# Fitting an antibody to the loops and helices of rhodocoxin

This site on rhodocoxin posed a mixed chemical problem. A cysteine-rich loop lay beside a helical patch of methionine, leucine and alanine, with acidic side chains around both. A binder had to cover the nonpolar surface while leaving the charged groups either water or a polar partner.

Target sequence: MPTIHYILKDGTTREVDAKIGASVMETAIRGNVRGIDAECGGCCSCATCHVYVDDAFADLLPPPDDMESALLDAVAAERRPHSRLSCQLSVTAAFDGLRVRIPETQA

Starting antibody variable domains: VH: EVHLVESGGALVKPGGSLKLSCAASGFTFSRFMMSWVRQTPDKRLEWVATIFPHGSLTYYPDSVKGQFTISRDNAKNTLYLQMSSLKSEDTAMYYCSIRGGYQLDYWGQGTSVTVSS VL: DVLMTQTPLSLPVSLGDQASISCKSSQSLLSSNGNTRLEWYLQKPGQSPKLLVYKVSNLYSGVPDRFSGSGSGTDFTLKISRVEAEDLGTYYCFQSLKFPLAFGGGTKLEIK

The two are predicted to dock like this:
């Protein structure tokens, strides 16, 4: 199973084993990772699951589509070049070791 | 607990206008795109409008474009649908909705609009 | 515009039967981010629609595992392995990839 690394606001890292096909958001909720809100349903309808993808992994991920990109303009924290909605990142085997940084706020 | 409550449905004559409201609670309303969906008497579901969180981006199908206006007041957690030049084809139950996945799918109970002479 | 075609329009069953509902889209629902934006809803009599399945095959919270979604691209299927009375109602597929958003025409699951 791929392991996802969440860098929390305080700088600590949480590692959670992910199932292929689950989202990075769903994996965080299952692993009780703080700072990703449970409000997001995963249908690209909200801006509450924002993460920053580590630069080393950015090219491994498919780019955001137009719907995700429009929602990223509505996130509470600063949108950056490697901002993603974690509900839109469906885990593949290539995600093993993926590092994401949790923003200061989701609201 | 998420709640969506539609109101403002009525019987109106053709050519009339009506404004629907949807009061939202139990979630961070200002962070969600919101939609209106209608169900006609034959039970077909039709998407009729979507508004993005900041309110400046809206979408409509051609069937209601220029006739319906979706808007939101994030300070009041309220979604609106302004309907004008109403036709008999606009007779339906109108729902406001958040279409979610994992843990968030909510539709209100609907508000009924009847357009009849 | 993306057209959504559901078949059959009516599906009479006996309790315990397997049921299968088809949904076809006029364009691929595969997003550039790798997600396929196809959802299934159930509307029971007298209720608002409720989500059953998102992203083709993911069951919404509280949906029993006798439901399964499958498909890719333009062809999608919802299956119920053993129909129970609580499953009766009208099923709708829905695409959320491109505006205008669109539902399928519905499939009424009813007792023979």
């Amino acid at each position: 199973m791929p392991t996802i690394h969440y860098i929390l606001k305080d700088g600590t890292t949480r590692e959670v084993d992910a199932k292929i096909g689950a989202s990075v958001m769903e994996t965080a909720i299952r692993g009780n990772v703080r700072g990703i809100d449970a409000e997001c349903g995963g249908c690209c309808s909200c801006a509450t699951c924002h993460v920053y993808v580590d630069d080393a992994f950015a090219d491994l991920l498919p780019p955001p589509d137009d719907m995700e990109s429009a929602l990223l303009d509505a996130v509470a924290a600063e949108r950056r070049p490697h901002s993603r909605l974690s509900c839109q990142l469906s885990v593949t085997a290539a995600f093993d070791g993926l590092r994401v940084r949790i923003p200061e706020t989701q609201a | 607990e998420v709640h969506l409550v539609e109101s403002g449905g009525a019987l109106v004559k053709p050519g009339g206008s009506l404004k629907l409201s949807c009061a939202a609670s139990g979630f961070t309303f200002s962070r969600f795109m919101m939609s209106w969906v209608r169900q006609t008497p034959d039970k077909r579901l039709e998407w009729v409008a979507t508004i993005f969180p900041h309110g400046s981006l809206t979408y409509y199908p051609d069937s209601v474009k220029g006739q319906f206006t979706i808007s939101r007041d994030n300070a009041k957690n309220t979604l609106y649908l302004q309907m004008s030049s109403l036709k008999s084809e606009d007779t339906a139950m109108y729902y406001c909705s958040i279409r979610g996945g994992y843990q968030l799918d909510y539709w209100g109970q609907g508000t009924s609009v009847t357009v009849s002479s | 515009d993306v057209l959504m075609t559901q078949t059959p329009l009516s599906l009479p069953v006996s309790l315990g039967d397997q049921a299968s509902i088809s949904c076809k889209s006029s364009q691929s629902l595969l997003s550039s981010n790798g997600n396929t934006r196809l959802e299934w809803y159930l509307q029971k009599p007298g209720q608002s629609p409720k989500l059953l399945v998102y992203k083709v095959s993911n069951l919404y919270s509280g949906v029993p595992d006798r439901f399964s979604g499958s498909g890719s691209g333009t062809d999608f299927t919802l299956k119920i392995s053993r129909v129970e009375a609580e499953d009766l109602g009208t099923y709708y597929c829905f695409q959320s990839l491109k505006f205008p958003l669109a539902f399928g025409g519905g499939t009424k699951l009813e007792i023979k």

All structures were modelled, and computation rather than experiment decided whether a swap strengthened, weakened or maintained binding. Numbering runs sequentially along each chain, without an antibody numbering scheme. Binder residues are labelled heavy or light, and all others belong to the target.

## The heavy loops and their light-chain neighbours

Step 1 tried heavy Gly100Trp + light Tyr54Trp. The glycine had grazed Gly41, Cys43 and Ser45, while the tyrosine hydrogen-bonded to Glu26 and rested on Cys43. The predicted effect was neutral, and the starting design remained the running best. Heavy Trp100 only brushed Cys44 and Ser45, and light Trp54 found no steady partner. Contacts gained elsewhere may have offset the lost hydrogen bonds.

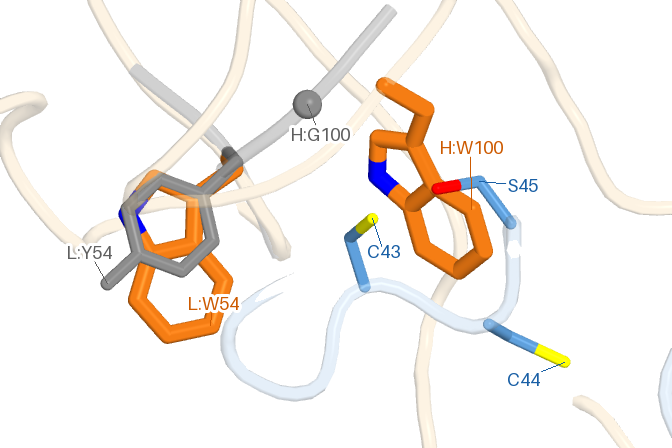
Heavy Gly100Trp + light Tyr54Trp near Cys43, Cys44 and Ser45, with the old binder overlaid on the new pose, old side chains gray, new ones orange and target residues blue. Dashes in these pictures mark polar contacts in a single prediction; some don't hold up in repeat predictions, and the text doesn't count them.

Step 2 introduced heavy Pro53Leu + heavy His54Trp. Both original residues lay against Ala74, and the proline also met Leu71. The variant was less likely to bind, by the model, and was dropped. It could not be placed reliably on the target, perhaps because extra bulk or the loss of proline's rigidity disturbed the loop.

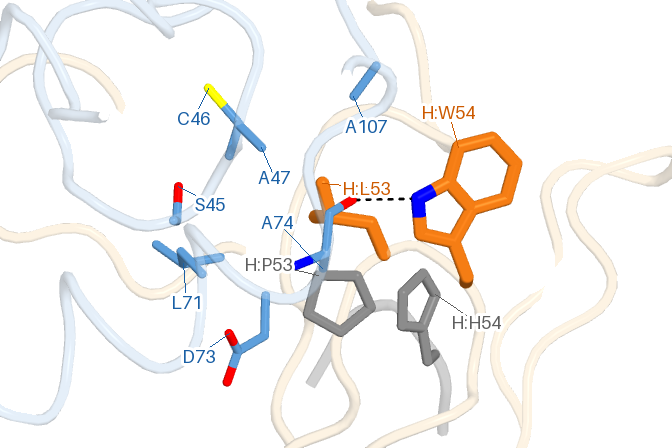
Heavy Pro53Leu + heavy His54Trp, with Leu71, Asp73 and Ala74.

Step 3 combined heavy Phe32Val + heavy Pro53Leu, replacing the ring that covered Glu39 and Cys46 and the proline beside Leu71 and Ala74. This pair was expected to reduce affinity and was set aside. No dependable binding geometry emerged. The recurring leucine was a suspect, although it was never tested alone.

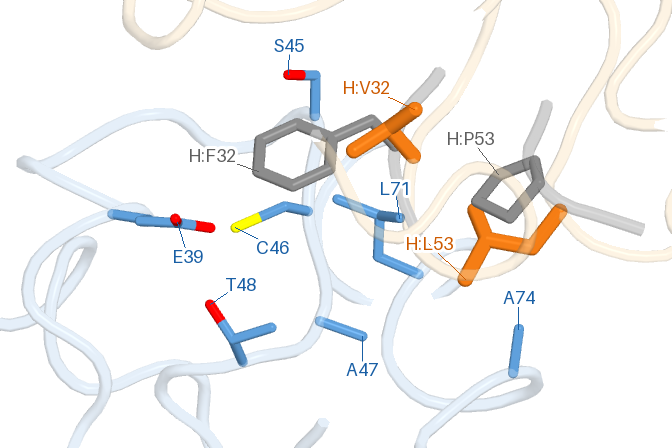
Heavy Phe32Val + heavy Pro53Leu, with Glu39, Cys46, Leu71 and Ala74.

Step 4 made heavy Met33Phe + light Arg37Met. The methionine touched Ser45 and Met67 and shared a backbone hydrogen bond with Ser45. The arginine met Cys44, formed a salt bridge with Asp65 and hydrogen-bonded to Gln88. The predicted effect was negative, so neither swap was kept. The complex was too uncertain to interpret, though a rigid ring might have fitted poorly where flexible methionine had lain.

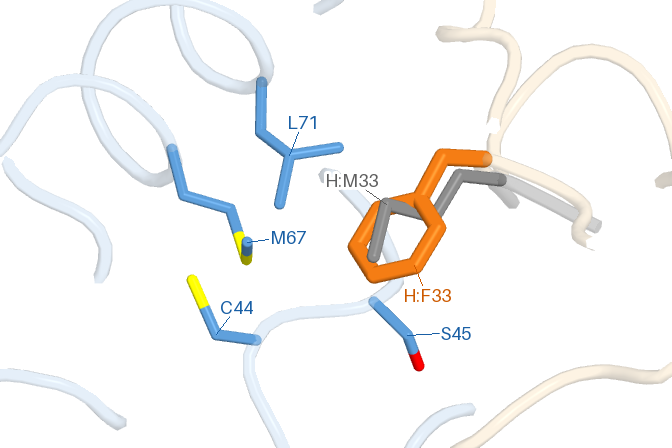
Heavy Met33Phe, with Cys44, Ser45, Met67 and Leu71.

Step 5 tested heavy Phe52Ile + heavy Tyr102Lys. The phenylalanine covered Met67, Ala70 and Leu71, and the tyrosine lay on Gly41, their backbones hydrogen-bonded. The pair was expected to enhance affinity greatly and gave the new running best. Heavy Ile52 met Ala70 and Asp73, while heavy Lys102 merely grazed Cys43. Heavy Leu57 now reached Asp73, and heavy Tyr59 reached Ala70. The smaller isoleucine may have let its loop settle against the helix, but the two swaps could not be credited separately.

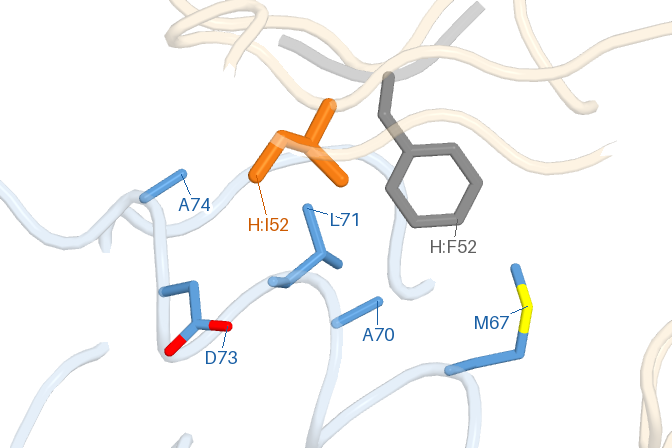
Heavy Phe52Ile, with Met67, Ala70, Leu71 and Asp73.

Step 6 brought heavy Met33Ile + heavy Lys102Trp. The methionine held the Ser45 backbone and lay against Met67 and Leu71, while the lysine skimmed Cys43. By the model, binding became far less likely, and the variant was discarded. Its placement was unresolved. Isoleucine branches near the backbone and may have lacked the reach to span the target's loop and helix.

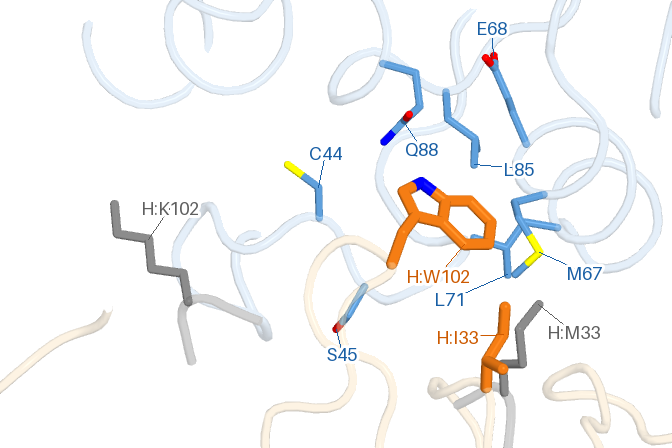
Heavy Met33Ile + heavy Lys102Trp, with Ser45, Met67 and Leu71.

## Around the target's Glu39 and Asp65

Step 7 examined light Ser32Asn + light Phe99Tyr. The serine touched Pro63 and hydrogen-bonded to its backbone, and the phenylalanine rested on Asp66 and Met67. The predicted effect was strongly negative, leaving the running best unchanged. Light Asn32 kept the hydrogen bond and leaned on Pro62, while light Tyr99 retained only Met67. Burying an unpaired hydroxyl could have been costly, but these modest changes did not clearly explain so large a decline.

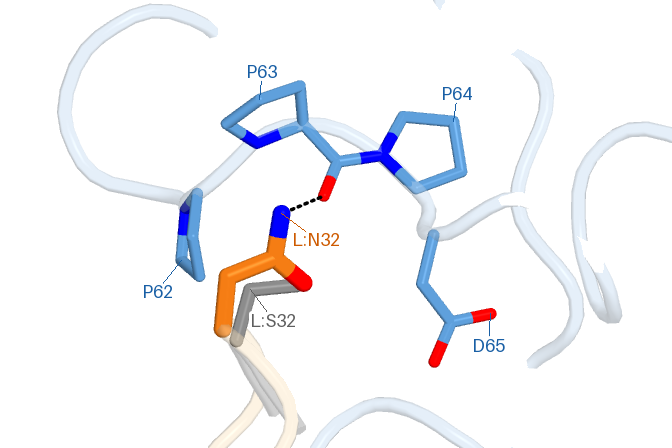
Light Ser32Asn, with Pro62, Pro63, Pro64 and Asp65.

Step 8 paired heavy Phe32Arg + heavy Lys102Trp. The phenylalanine spread across Glu39, Cys40, Ser45 and Cys46, whereas the lysine hardly reached Cys43. The swaps were expected to reduce affinity sharply and were dropped. Heavy Arg32 touched Cys40 and hydrogen-bonded to Ser45 but made no salt bridge with Glu39. Heavy Trp102 rested on Cys43. This stretch of loop may have suited a flat ring better than a charge that had to shed water.

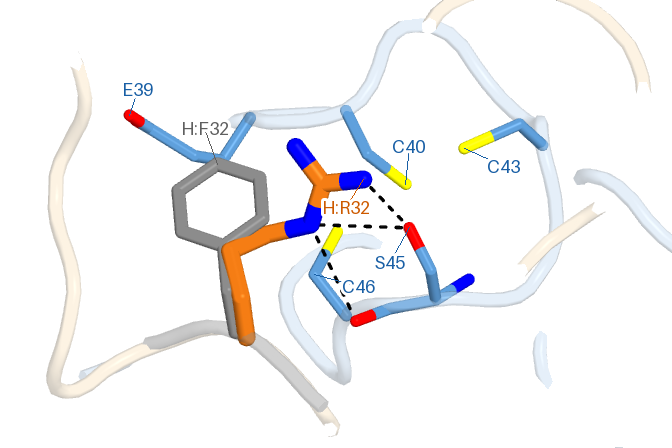
Heavy Phe32Arg, with Glu39, Cys40, Ser45 and Cys46.

Step 9 replaced two arginines through heavy Arg31Thr + light Arg37Lys. The first formed salt bridges with Asp37 and Glu39 and touched Thr48, and the second engaged Asp65 and Gln88. Binding was less likely, by the model, so both arginines stayed. Light Lys37 preserved both interactions. Heavy Thr31 hydrogen-bonded to Glu39 and the Ala47 backbone, but these neutral bonds probably could not make up for the lost charge pairing.

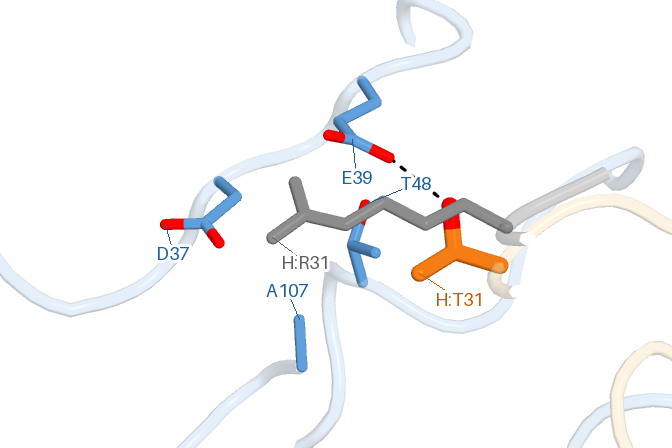
Heavy Arg31Thr, with Asp37, Glu39 and Thr48.

Step 10 tried heavy Thr28Gln + heavy Gly100Ala. The threonine hydrogen-bonded to Glu39, and the glycine brushed Cys43. The predicted effect was negative, and the pair was not kept. Heavy Gln28 only grazed Glu39, and heavy Ala100 added no contact, suggesting that a hydrogen bond had been surrendered without compensation.

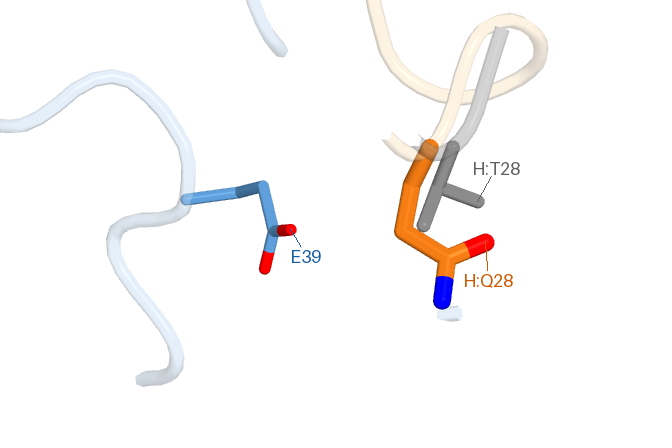
Heavy Thr28Gln, with Glu39.

Step 11 introduced heavy Phe32Trp + light Ser31Asn. The phenylalanine covered Glu39, Cys40, Ser45 and Cys46, and the serine hydrogen-bonded to Asp65. A large reduction in affinity was expected, and the running best stood. Light Asn31 kept its bond, but heavy Trp32 lost Cys46, and light Asn33 exchanged Gln88 for Arg84. The larger ring may have shifted the fit.

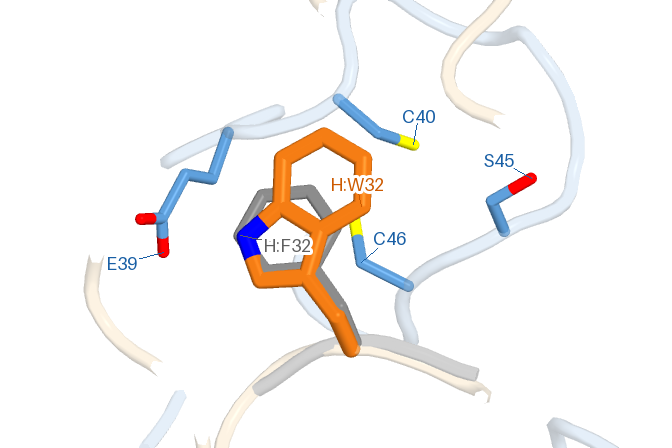
Heavy Phe32Trp, with Glu39, Cys40, Ser45 and Cys46.

## The helical face and its polar border

Step 12 made light Ser96Ile + light Leu97Arg. Both old residues skimmed Met67, and the leucine also brushed Asp65 and Asp66. Predicted affinity was essentially unchanged, and neither swap was adopted. Light Ile96 still scarcely reached Met67, and light Arg97 grazed Asp66 without a salt bridge. Neither seemed engaged enough to matter.

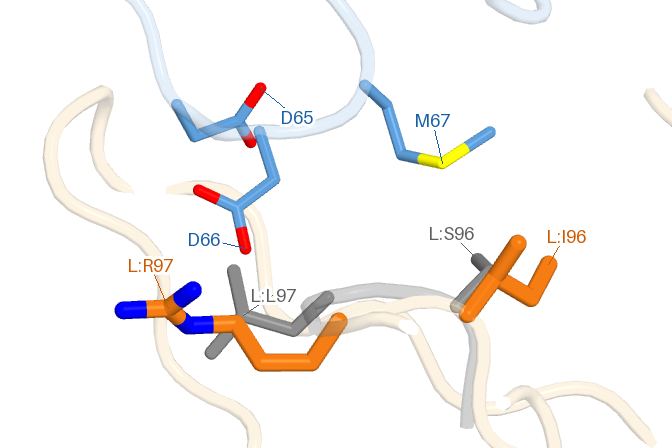
Light Ser96Ile + light Leu97Arg, with Asp65, Asp66 and Met67.

Step 13 combined heavy His54Thr + light Ser96Tyr. The histidine lay against Ala74, and the serine sat at the fringe of Met67. This design was more likely to bind, by the model, and became the running best. Heavy Thr54 kept Ala74, while light Tyr96 and light Arg37 both settled against Met67. Heavy Arg99 gained a hydrogen bond to Ser45, although heavy Thr28 lost its bond to Glu39. Fuller burial of the nonpolar methionine was one plausible benefit.

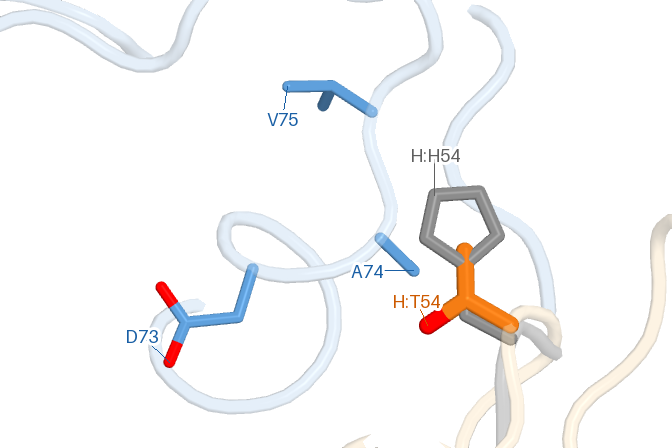
Heavy His54Thr, with Asp73, Ala74 and Val75.

Step 14 tested heavy Leu57Met + light Ser31Arg. The leucine touched Asp73, and the serine hydrogen-bonded to Asp65. The predicted effect was neutral, so the running best remained. Heavy Met57 kept Asp73, and light Arg31 formed a salt bridge with Asp65 and a hydrogen bond to the Pro63 backbone. It also approached the target's Arg84, whose repulsion may have cancelled the gain.

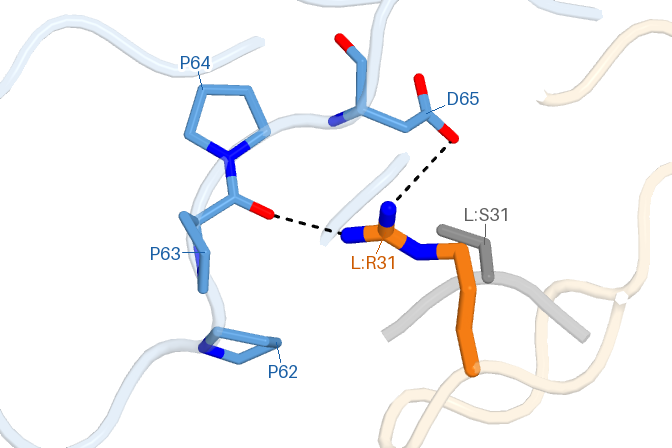
Light Ser31Arg, with Pro62, Pro63, Pro64 and Asp65.

Step 15 applied heavy Ile52Phe + light Lys98Leu. The isoleucine contacted Ala70, Asp73 and Ala74, and the lysine just reached Asp66. The pair was expected to reduce affinity greatly and was discarded. No trustworthy arrangement of the complex resulted. Restoring the ring may have crowded the helix, or removing the lysine may have weakened attraction to an acidic surface.

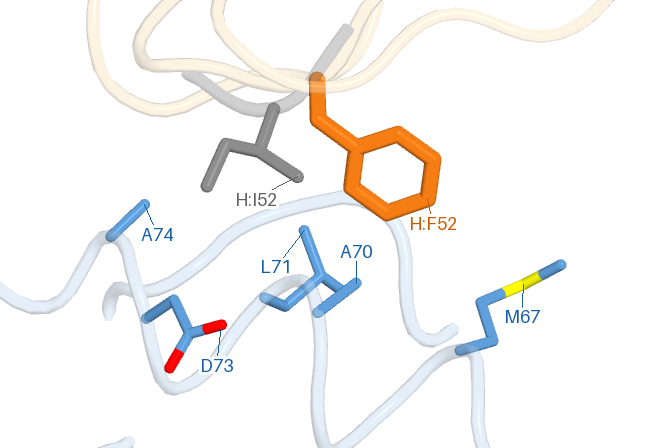
Heavy Ile52Phe, with Met67, Ala70, Asp73 and Ala74.

Step 16 made heavy Met33Gly + light Arg37Trp. The methionine linked the Ser45 backbone with Met67 and Leu71, while the arginine touched Cys44 and Met67 and bonded to Asp65 and Gln88. The model rated the variant far less likely to bind, and it was dropped. Its contacts could not be assigned with confidence. Glycine could have left a cavity, and tryptophan might have been too bulky.

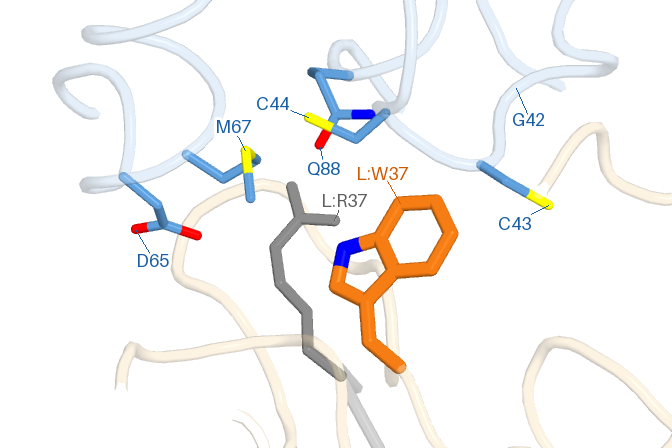
Light Arg37Trp, with Cys44, Asp65, Met67 and Gln88.

Step 17 paired heavy Leu104Lys + light Arg37Tyr. The leucine had no stable target contact, whereas the arginine engaged Cys44, Asp65, Met67 and Gln88. The predicted effect was positive, and both swaps entered the running best. Light Tyr37 kept only the hydrogen bond to Gln88, and heavy Lys104 grazed Glu39. Light Leu101 gained contact with Met67 as light Tyr96 lost it. With a salt bridge gone, the contacts did not readily explain the gain, though longer-range attraction between the lysine and Glu39 may have helped.

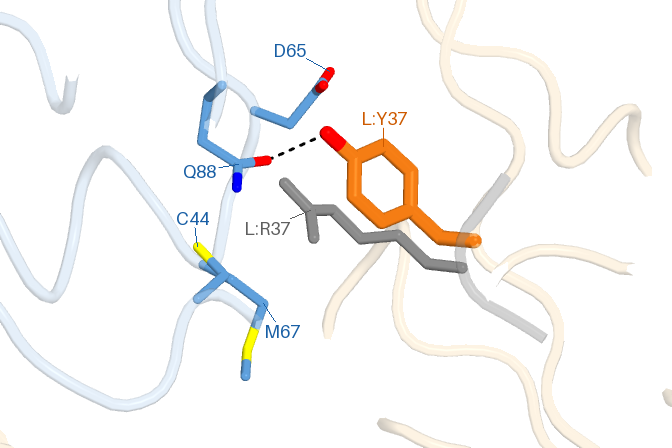
Light Arg37Tyr, with Cys44, Asp65, Met67 and Gln88.

Step 18 tried light Leu97Tyr + light Lys98Leu. The leucine rested on Asp65, and the lysine brushed Asp66. A steep reduction in affinity was expected, and the pair was not adopted. The new residues made the same contacts, leaving the result unexplained. However, step 15 had also removed this lysine, hinting that its charge mattered even without a salt bridge.

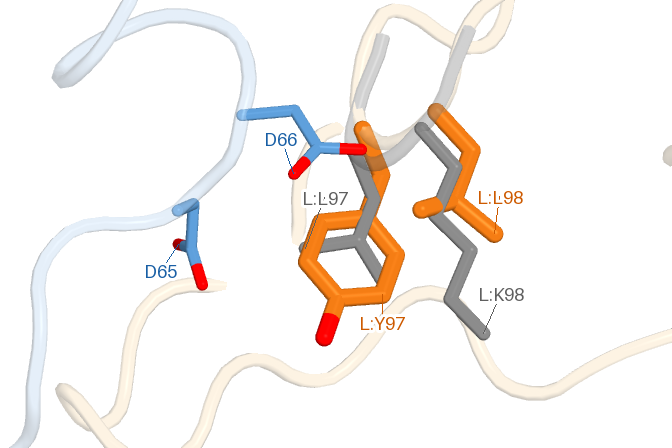
Light Leu97Tyr + light Lys98Leu, with Asp65 and Asp66.

## The whole interface

The best design overall came from step 17 and was far more likely to bind than the start, by the model. It carried heavy Phe52Ile + heavy His54Thr + heavy Tyr102Lys + heavy Leu104Lys + light Arg37Tyr + light Ser96Tyr, and its interface was predicted with confidence.

Final sequence: VH: EVHLVESGGALVKPGGSLKLSCAASGFTFSRFMMSWVRQTPDKRLEWVATIIPTGSLTYYPDSVKGQFTISRDNAKNTLYLQMSSLKSEDTAMYYCSIRGGKQKDYWGQGTSVTVSS VL: DVLMTQTPLSLPVSLGDQASISCKSSQSLLSSNGNTYLEWYLQKPGQSPKLLVYKVSNLYSGVPDRFSGSGSGTDFTLKISRVEAEDLGTYYCFQYLKFPLAFGGGTKLEIK

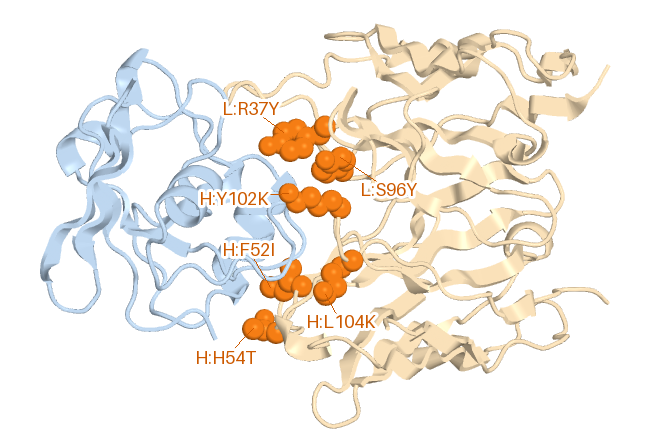
The final complex, with the target pale blue, the binder pale orange and side chains that differ from the start as orange spheres.

Because swaps always came in pairs, the preferences of single positions remained inferences. Along the cysteine-rich loop, the predictions favored a positive charge at heavy 31 for Asp37 and Glu39, phenylalanine at heavy 32, and flexible methionine at heavy 33 to span Ser45, Met67 and Leu71. Heavy Arg99 added hydrogen bonds to that loop. Against the helix, they favored compact side chains: heavy Ile52, heavy Pro53 and heavy Thr54.

The favored light chain offered nonpolar cover for Met67 through light Phe99 and light Leu101, with hydrogen bonds from light Ser31 to Asp65 and from light Tyr37 to Gln88. It also kept light Lys98 near Asp66. The predictions argued against replacing heavy residues 31 to 33, adding bulk at heavy 52 to 54, or assuming that a new arginine near an acid would improve binding.